# Designing a minibinder against a bacterial AlkB family protein

A phenylalanine on one of the target's strands sits amid a cluster of nonpolar side chains from the starting design. The target is a bacterial alpha-ketoglutarate-dependent dioxygenase of the AlkB family, and the design is a 94-residue minibinder. All structures and outcomes here are computed predictions, with no affinity measurements behind them.

Target sequence: MNWYRDGQDYINWHTDAEKSLGKNPIIGSVNFGATRKFQLRRIDDNNEKIEMPFSHGTLLVMGGETQHRWQHSVPKESKVKQARFNLTFRVITSDL

Starting binder: MKEFLKELRKILKKIFKEVAEKFEEFEEIAEDDDEGIIVEYLIDKEYADTLLKLLEKAPDDEELFKEVIKAIRKAKIKFKFIRLKKKNKVQRDN

Structure prediction before any mutation:
């Protein structure tokens, strides 16, 4: 579980693909607390970015080529004073 | 710990099936194969609010983590498809 005490806590650009060993992994991420910006950028063109709000009580599931083509981050947001709690996990695909 | 993993597998299996179905639908209509997909699920608000209050008091509580897994299992689908392509194309929510 990842605890963001306020908007000063952040996670830089990364992927979760290493744990999948070359497969298209399915990554789940669930949020409680503060809404934080969730950013994605293309690995082959870091100027191509998508930003979306990642709100309280939301589960995002990322699939397809996402972990092979895009990085993601939760940037600093100094205006955010509320805590955020995030759990990120790999969805096991053995049964699909 | 093994009880936790068992519940996690049940929830992930359901979520994975729904995601897999959406990937199949997406692949049928998408001709470019460099796309990613994000699916958004909404957790019951009252339950999410309750979990938040408990997490604020005990952020490392393993029993609370079990309740988070239950919340994920109760999540209802809020369809918000985000296609991740080299050039942004038609998106339903954008």
């Amino acid at each position: 579980m990842n605890w963001y005490r306020d908007g000063q806590d952040y996670i830089n650009w990364h992927t979760d693909a290493e744990k999948s060993l070359g497969k298209n992994p399915i990554i789940g991420s669930v949020n409680f607390g503060a809404t934080r910006k969730f950013q994605l950028r293309r690995i082959d063109d870091n100027n191509e970015k998508i930003e979306m709000p990642f709100s309280h009580g939301t589960l995002l599931v990322m699939g397809g080529e996402t972990q092979h083509r895009w990085q993601h981050s939760v940037p600093k947001e100094s205006k955010v004073k509320q805590a955020r709690f995030n759990l990120t996990f790999r969805v096991i695909t053995s049964d699909l | 710990m093994k009880e936790f993993l068992k519940e996690l597998r049940k929830i992930l299996k359901k979520i994975f099936k729904e995601v897999a179905e959406k990937f199949e639908e997406f692949e049928e209509i998408a001709e470019d194969d460099d796309e990613g997909i994000i699916v958004e699920y909404l957790i019951d608000k009252e339950y999410a609010d309750t979990l938040l209050k408990l997490l604020e008091k005990a952020p490392d509580d393993e029993e609370l983590f079990k309740e988070v897994i239950k919340a994920i299992r109760k999540a209802k689908i809020k369809f918000k498809f985000i296609r991740l392509k080299k050039k942004n194309k038609v998106q339903r929510d954008n």

Each candidate is made from the incumbent, the best design so far, and compared with it.

## Y41N

Can asparagine stand in for Y41 on the binder's strand? The result is a large predicted loss. Y41 forms a backbone hydrogen bond with target L59 and rests against L59 and V61, whereas the candidate has no reliable placement. Asparagine offers the same backbone, so the missing ring is the likely problem.

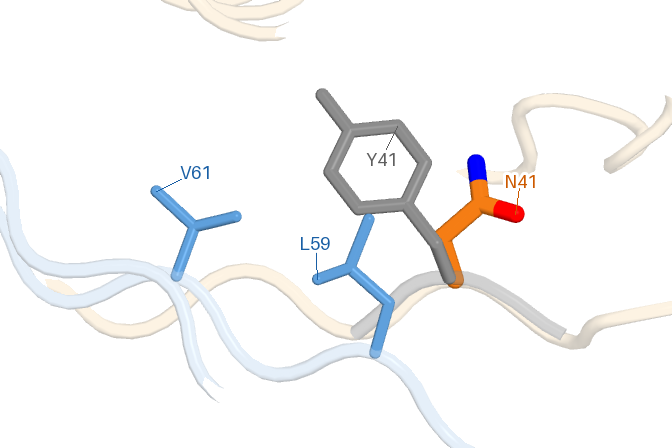
Y41N beside target L59 and V61, with the old side chain gray, the new one orange and target residues blue. The close-ups each come from a single predicted structure, whose polar contacts are dashed; the description keeps to bonds found in a majority of the models.

## I43W

What does I43W do in the loop after that strand? It brings a predicted loss. Isoleucine touches target F32 and G57 and bonds to the G57 backbone. With tryptophan the pose is uncertain, perhaps because the double ring is too bulky for this corner.

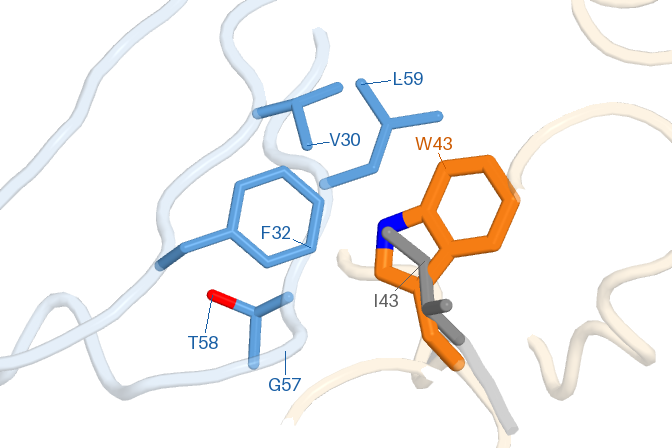
I43W among target V30, F32, G57, T58 and L59.

## F16Y and D49L

How does the binder fare with F16Y in its first helix and D49L in its second? The predicted loss is large. F16 lies against target I26 and V91, and D49 hydrogen-bonds to target H56. Burying a hydroxyl or removing that bond could each be costly, but the candidate has no dependable pose and neither replacement is tested alone.

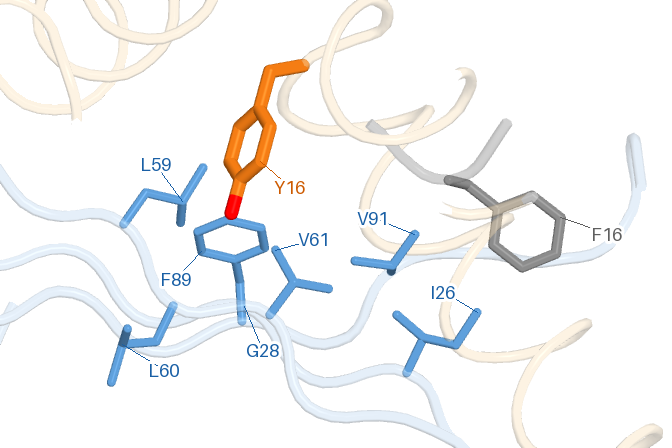
F16Y laid onto the earlier pose, near target I26, V61, F89 and V91.

## I43F and F65K

What if the loop takes I43F while the third helix takes F65K? Together they give a predicted loss. A ring replaces the isoleucine beside target F32, and a charge replaces the phenylalanine against target M1. Either might disturb nonpolar packing, though the modelled complex is too uncertain to show how.

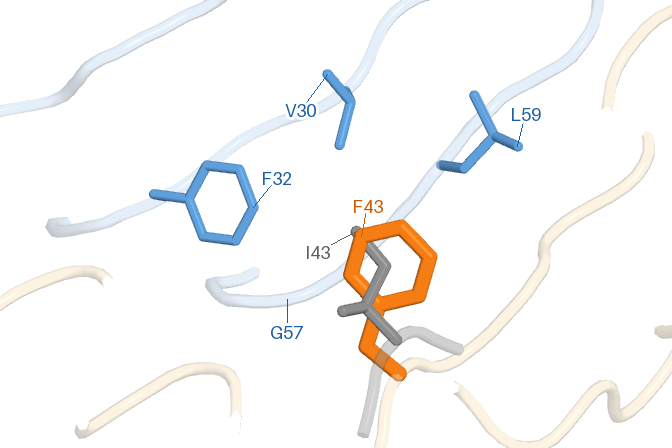
I43F with target V30, F32, G57 and L59.

## G36Y and I43T

What comes of G36Y and I43T, in the loops flanking the binder's strand? A loss is predicted, with no settled pose. G36 only grazes target G63, E65 and T66, and tyrosine may restrict the backbone there. Threonine offers target F32 less nonpolar surface than isoleucine does. The two effects cannot be separated.

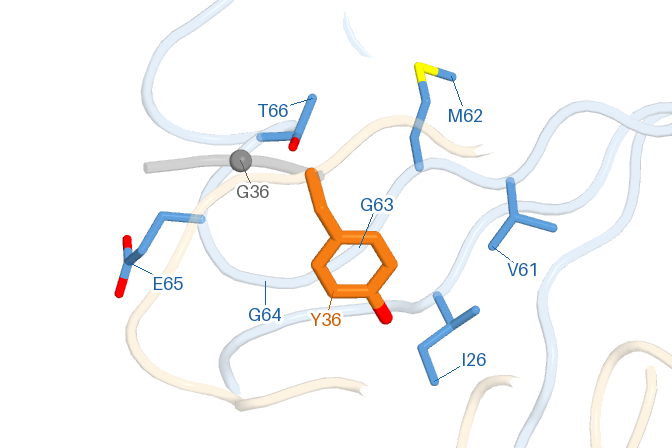
G36Y near target G63, G64, E65 and T66.

## A20Y and I37S

What happens with A20Y in the first helix and I37S in the strand? This pair earns a large predicted gain and becomes the incumbent. Neither alanine nor tyrosine at binder position 20 makes a lasting target contact. S37 gives up isoleucine's packing against target G63 but keeps the backbone hydrogen bonds to G63 and T66.

The binder also shifts. Its I15 meets target F32, F16 trades target V91 for L87, V19 trades target V61 for L59, and L12 leaves target F89. A better seat for the first helix may explain the gain, but neither replacement can claim it alone.

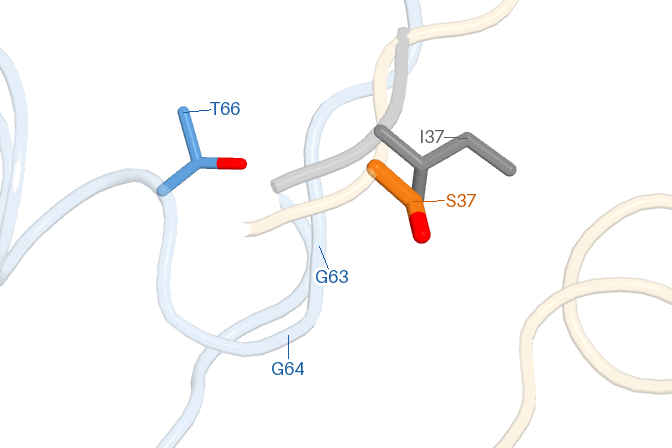
I37S beside target G63, G64 and T66.

## I43D

Does the loop accept a charge, as in I43D? A large predicted loss follows, and the binder cannot be placed reliably. In the incumbent, I43 bonds to the backbone of target G57 and nestles against G57 and L59. Aspartate probably pays heavily for shedding water there. Taken together, the candidates at this position suggest that both shape and nonpolar character matter.

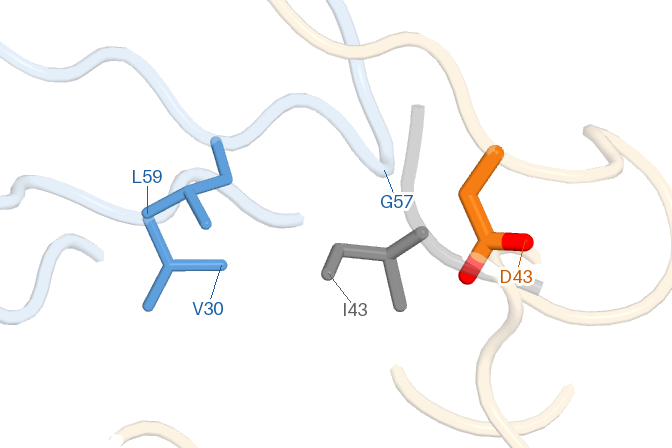
I43D with target V30, G57 and L59.

## A48Y

How about A48Y in the second helix? It produces a large predicted loss. Alanine's methyl group sits against target F32 and H56, while the tyrosine version finds no convincing pose. The helix probably approaches too closely to admit a ring.

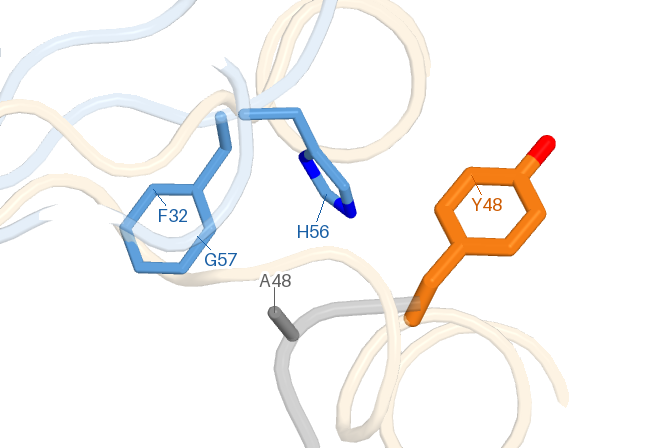
A48Y laid onto the earlier pose, by target F32, H56 and G57.

## K80R

Does K80R matter, in the binder's long tail? It does, as a predicted loss. Both side chains are positive and merely brush target I92, and binder I38 adds a contact with target L60. These contacts do not explain the result.

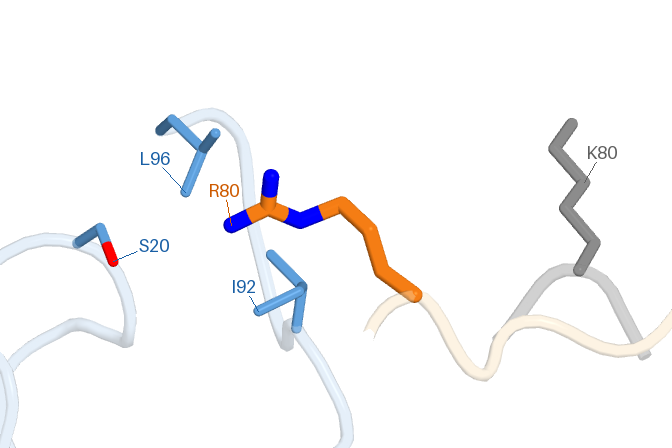
K80R near target S20, I92 and L96, with the old binder laid onto the new pose.

## R92S

What follows from R92S near the tail's tip? The prediction is a loss. Although close to the positive target R5, arginine forms salt bridges with D6 and D9 and lies along R5, Q8 and D9. Serine holds no steady contact, and the pose shifts, undoing the first helix's contacts with target F32, L87 and L59. The salt bridges plausibly anchor the tail.

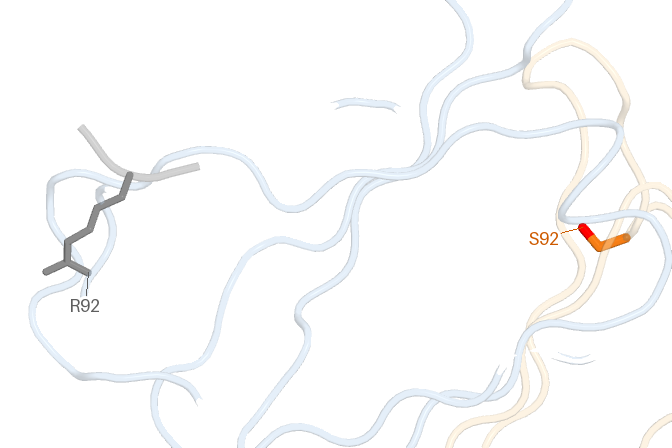
R92S with the old binder laid onto the new pose and no target residue near enough to draw.

## L84V

And L84V, midway along the tail? A predicted gain makes this candidate the incumbent. Leucine touches target T88, whereas valine lies against target E18 and R90. Charged side chains have hydrocarbon stems, and the shorter, branched valine may fit these while favoring an extended backbone.

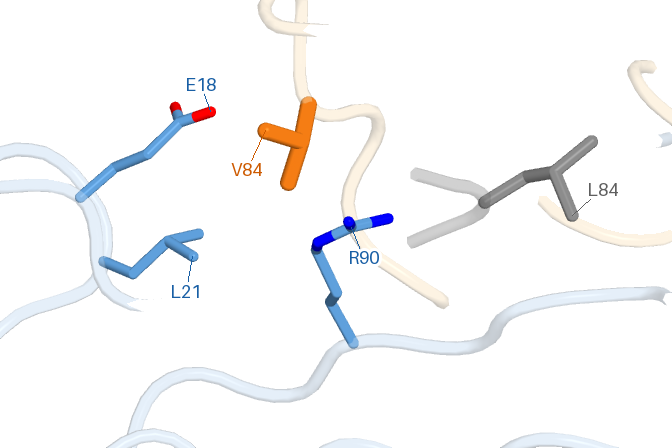
L84V by target E18, L21 and R90, with the old binder laid onto the new pose.

## K76M

What does the third helix make of K76M? The prediction is essentially unchanged, so the incumbent stays. Lysine's hydrogen bond to the backbone of target T88 gives way to methionine's packing against target L87 and F89. Along with contact changes elsewhere, this seems an even trade.

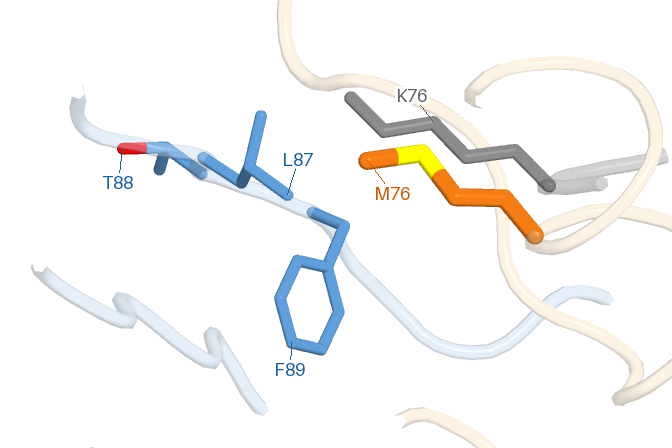
K76M beside target L87, T88 and F89.

## K80E

What if K80E reverses a charge in the tail? The outcome is a predicted loss. K80 has no stable partner in this incumbent, while glutamate touches target R90 and bonds to its backbone. However, binder I82 loses its own backbone bond to R90 and its contact with target I92, and binder F81 leaves target V91. The new contacts appear to displace more useful ones.

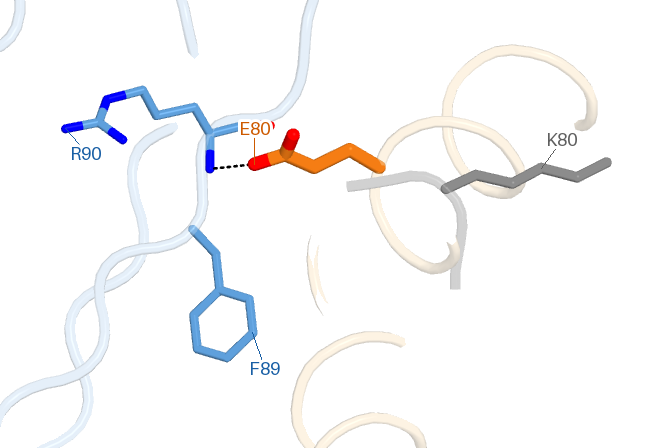
K80E with target F89 and R90.

## F23W

Is there room for F23W in the first helix? The larger ring registers a predicted loss. Tryptophan keeps phenylalanine's contacts with target I26, G28, F89 and V91 but drops V61, and binder K76 loses its bond to target T88. Phenylalanine seems the closer fit to this nonpolar patch.

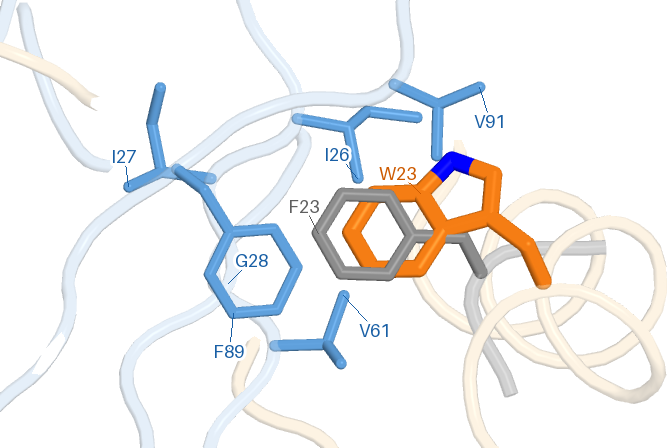
F23W among target I26, G28, V61, F89 and V91.

## R92N

How does the tail respond to R92N? Here the predicted loss is large, and no trustworthy pose emerges. Like serine, asparagine lacks the reach and charge that arginine brings to target D6 and D9. That may account for both losses, though not for their different sizes.

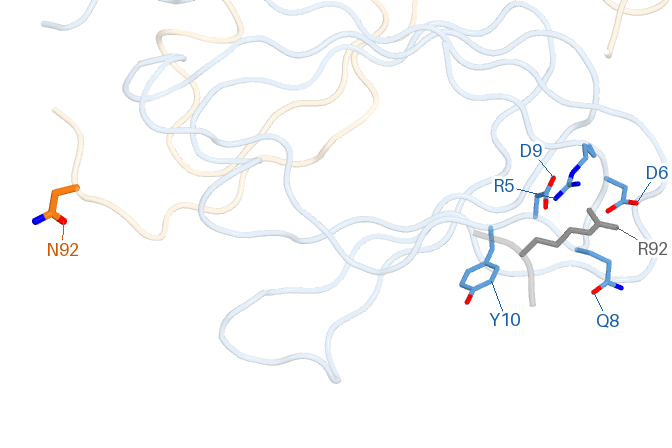
R92N laid onto the earlier pose, near target R5, D6, Q8, D9 and Y10.

## D34Y

What is the effect of D34Y, in the loop before the strand? It causes a large predicted loss. Aspartate only skims target E65, and tyrosine finds no regular partner. Yet the binder shifts, parting I15, F16 and V19 from target F32, L87 and L59, respectively. That rearrangement may be the cost, though the local contacts leave its cause unclear.

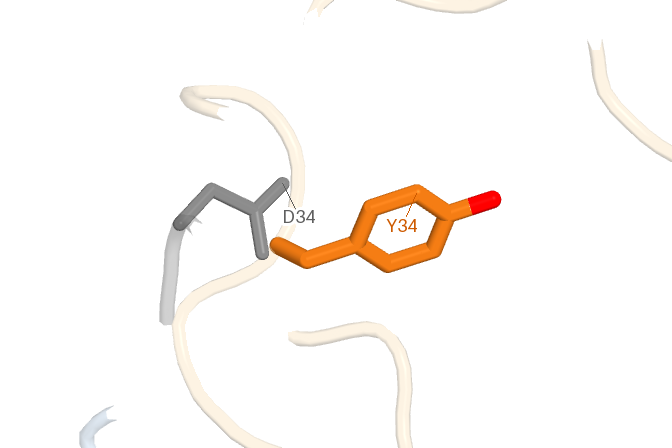
D34Y, with no target residue close enough to draw.

## V68I and K76Y

What do V68I and K76Y do together in the third helix? Neither gain nor loss is predicted, and the incumbent remains. V68 scarcely reaches target M1, and isoleucine makes no persistent contact. Y76 keeps a hydrogen bond to the backbone of target T88 and adds packing against F89. The additions here and elsewhere may be offset by binder P59 leaving target F85.

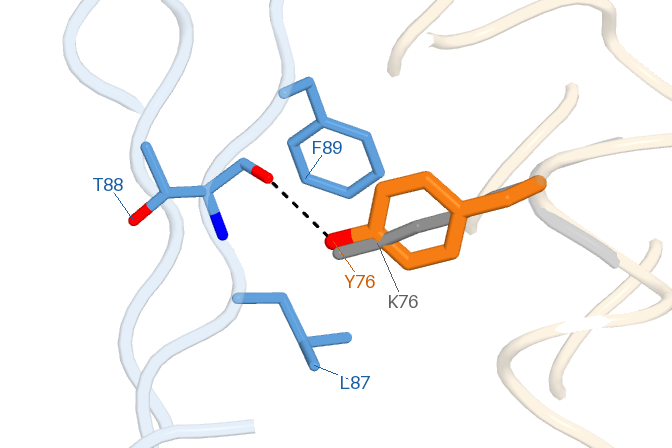
K76Y beside target L87, T88 and F89.

## What this target wants

The best design carries A20Y, I37S and L84V, a large predicted gain over the start, and its interface is modelled with confidence.

Final binder: MKEFLKELRKILKKIFKEVYEKFEEFEEIAEDDDEGSIVEYLIDKEYADTLLKLLEKAPDDEELFKEVIKAIRKAKIKFKFIRVKKKNKVQRDN

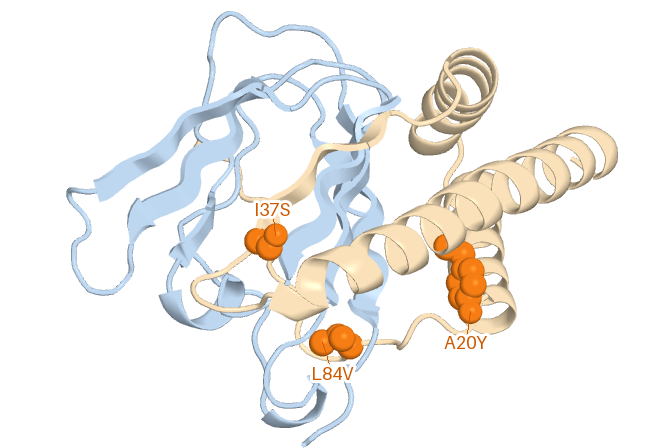
The final complex, with the target pale blue, the binder pale orange and side chains that differ from the start as orange spheres.

The predictions favor a binder that pairs its backbone with the target's, using S37, V39, Y41 and I43 opposite target G63, V61, L59 and G57. Along this stretch, position 41 suits an aromatic ring and position 43 a medium, branched hydrocarbon. The binder's helices cover the nonpolar surface: I15, L51, L52 and a small residue at 48 surround target F32, while phenylalanine at 23 fits among target I26, V61, F89 and V91.

In the tail, the predictions favor the backbone bond from I82 to target R90, valine at 84, and arginine at 92 facing target D6 and D9. Binder position 76 is more tolerant, accepting methionine or, alongside V68I, tyrosine.

They argue against extra bulk at binder positions 23, 43 and 48, a negative charge at 43, short neutral residues at 92, and arginine or glutamate at 80. Even a peripheral replacement such as D34Y can move the whole binder, so any new contact has to be weighed against those it displaces.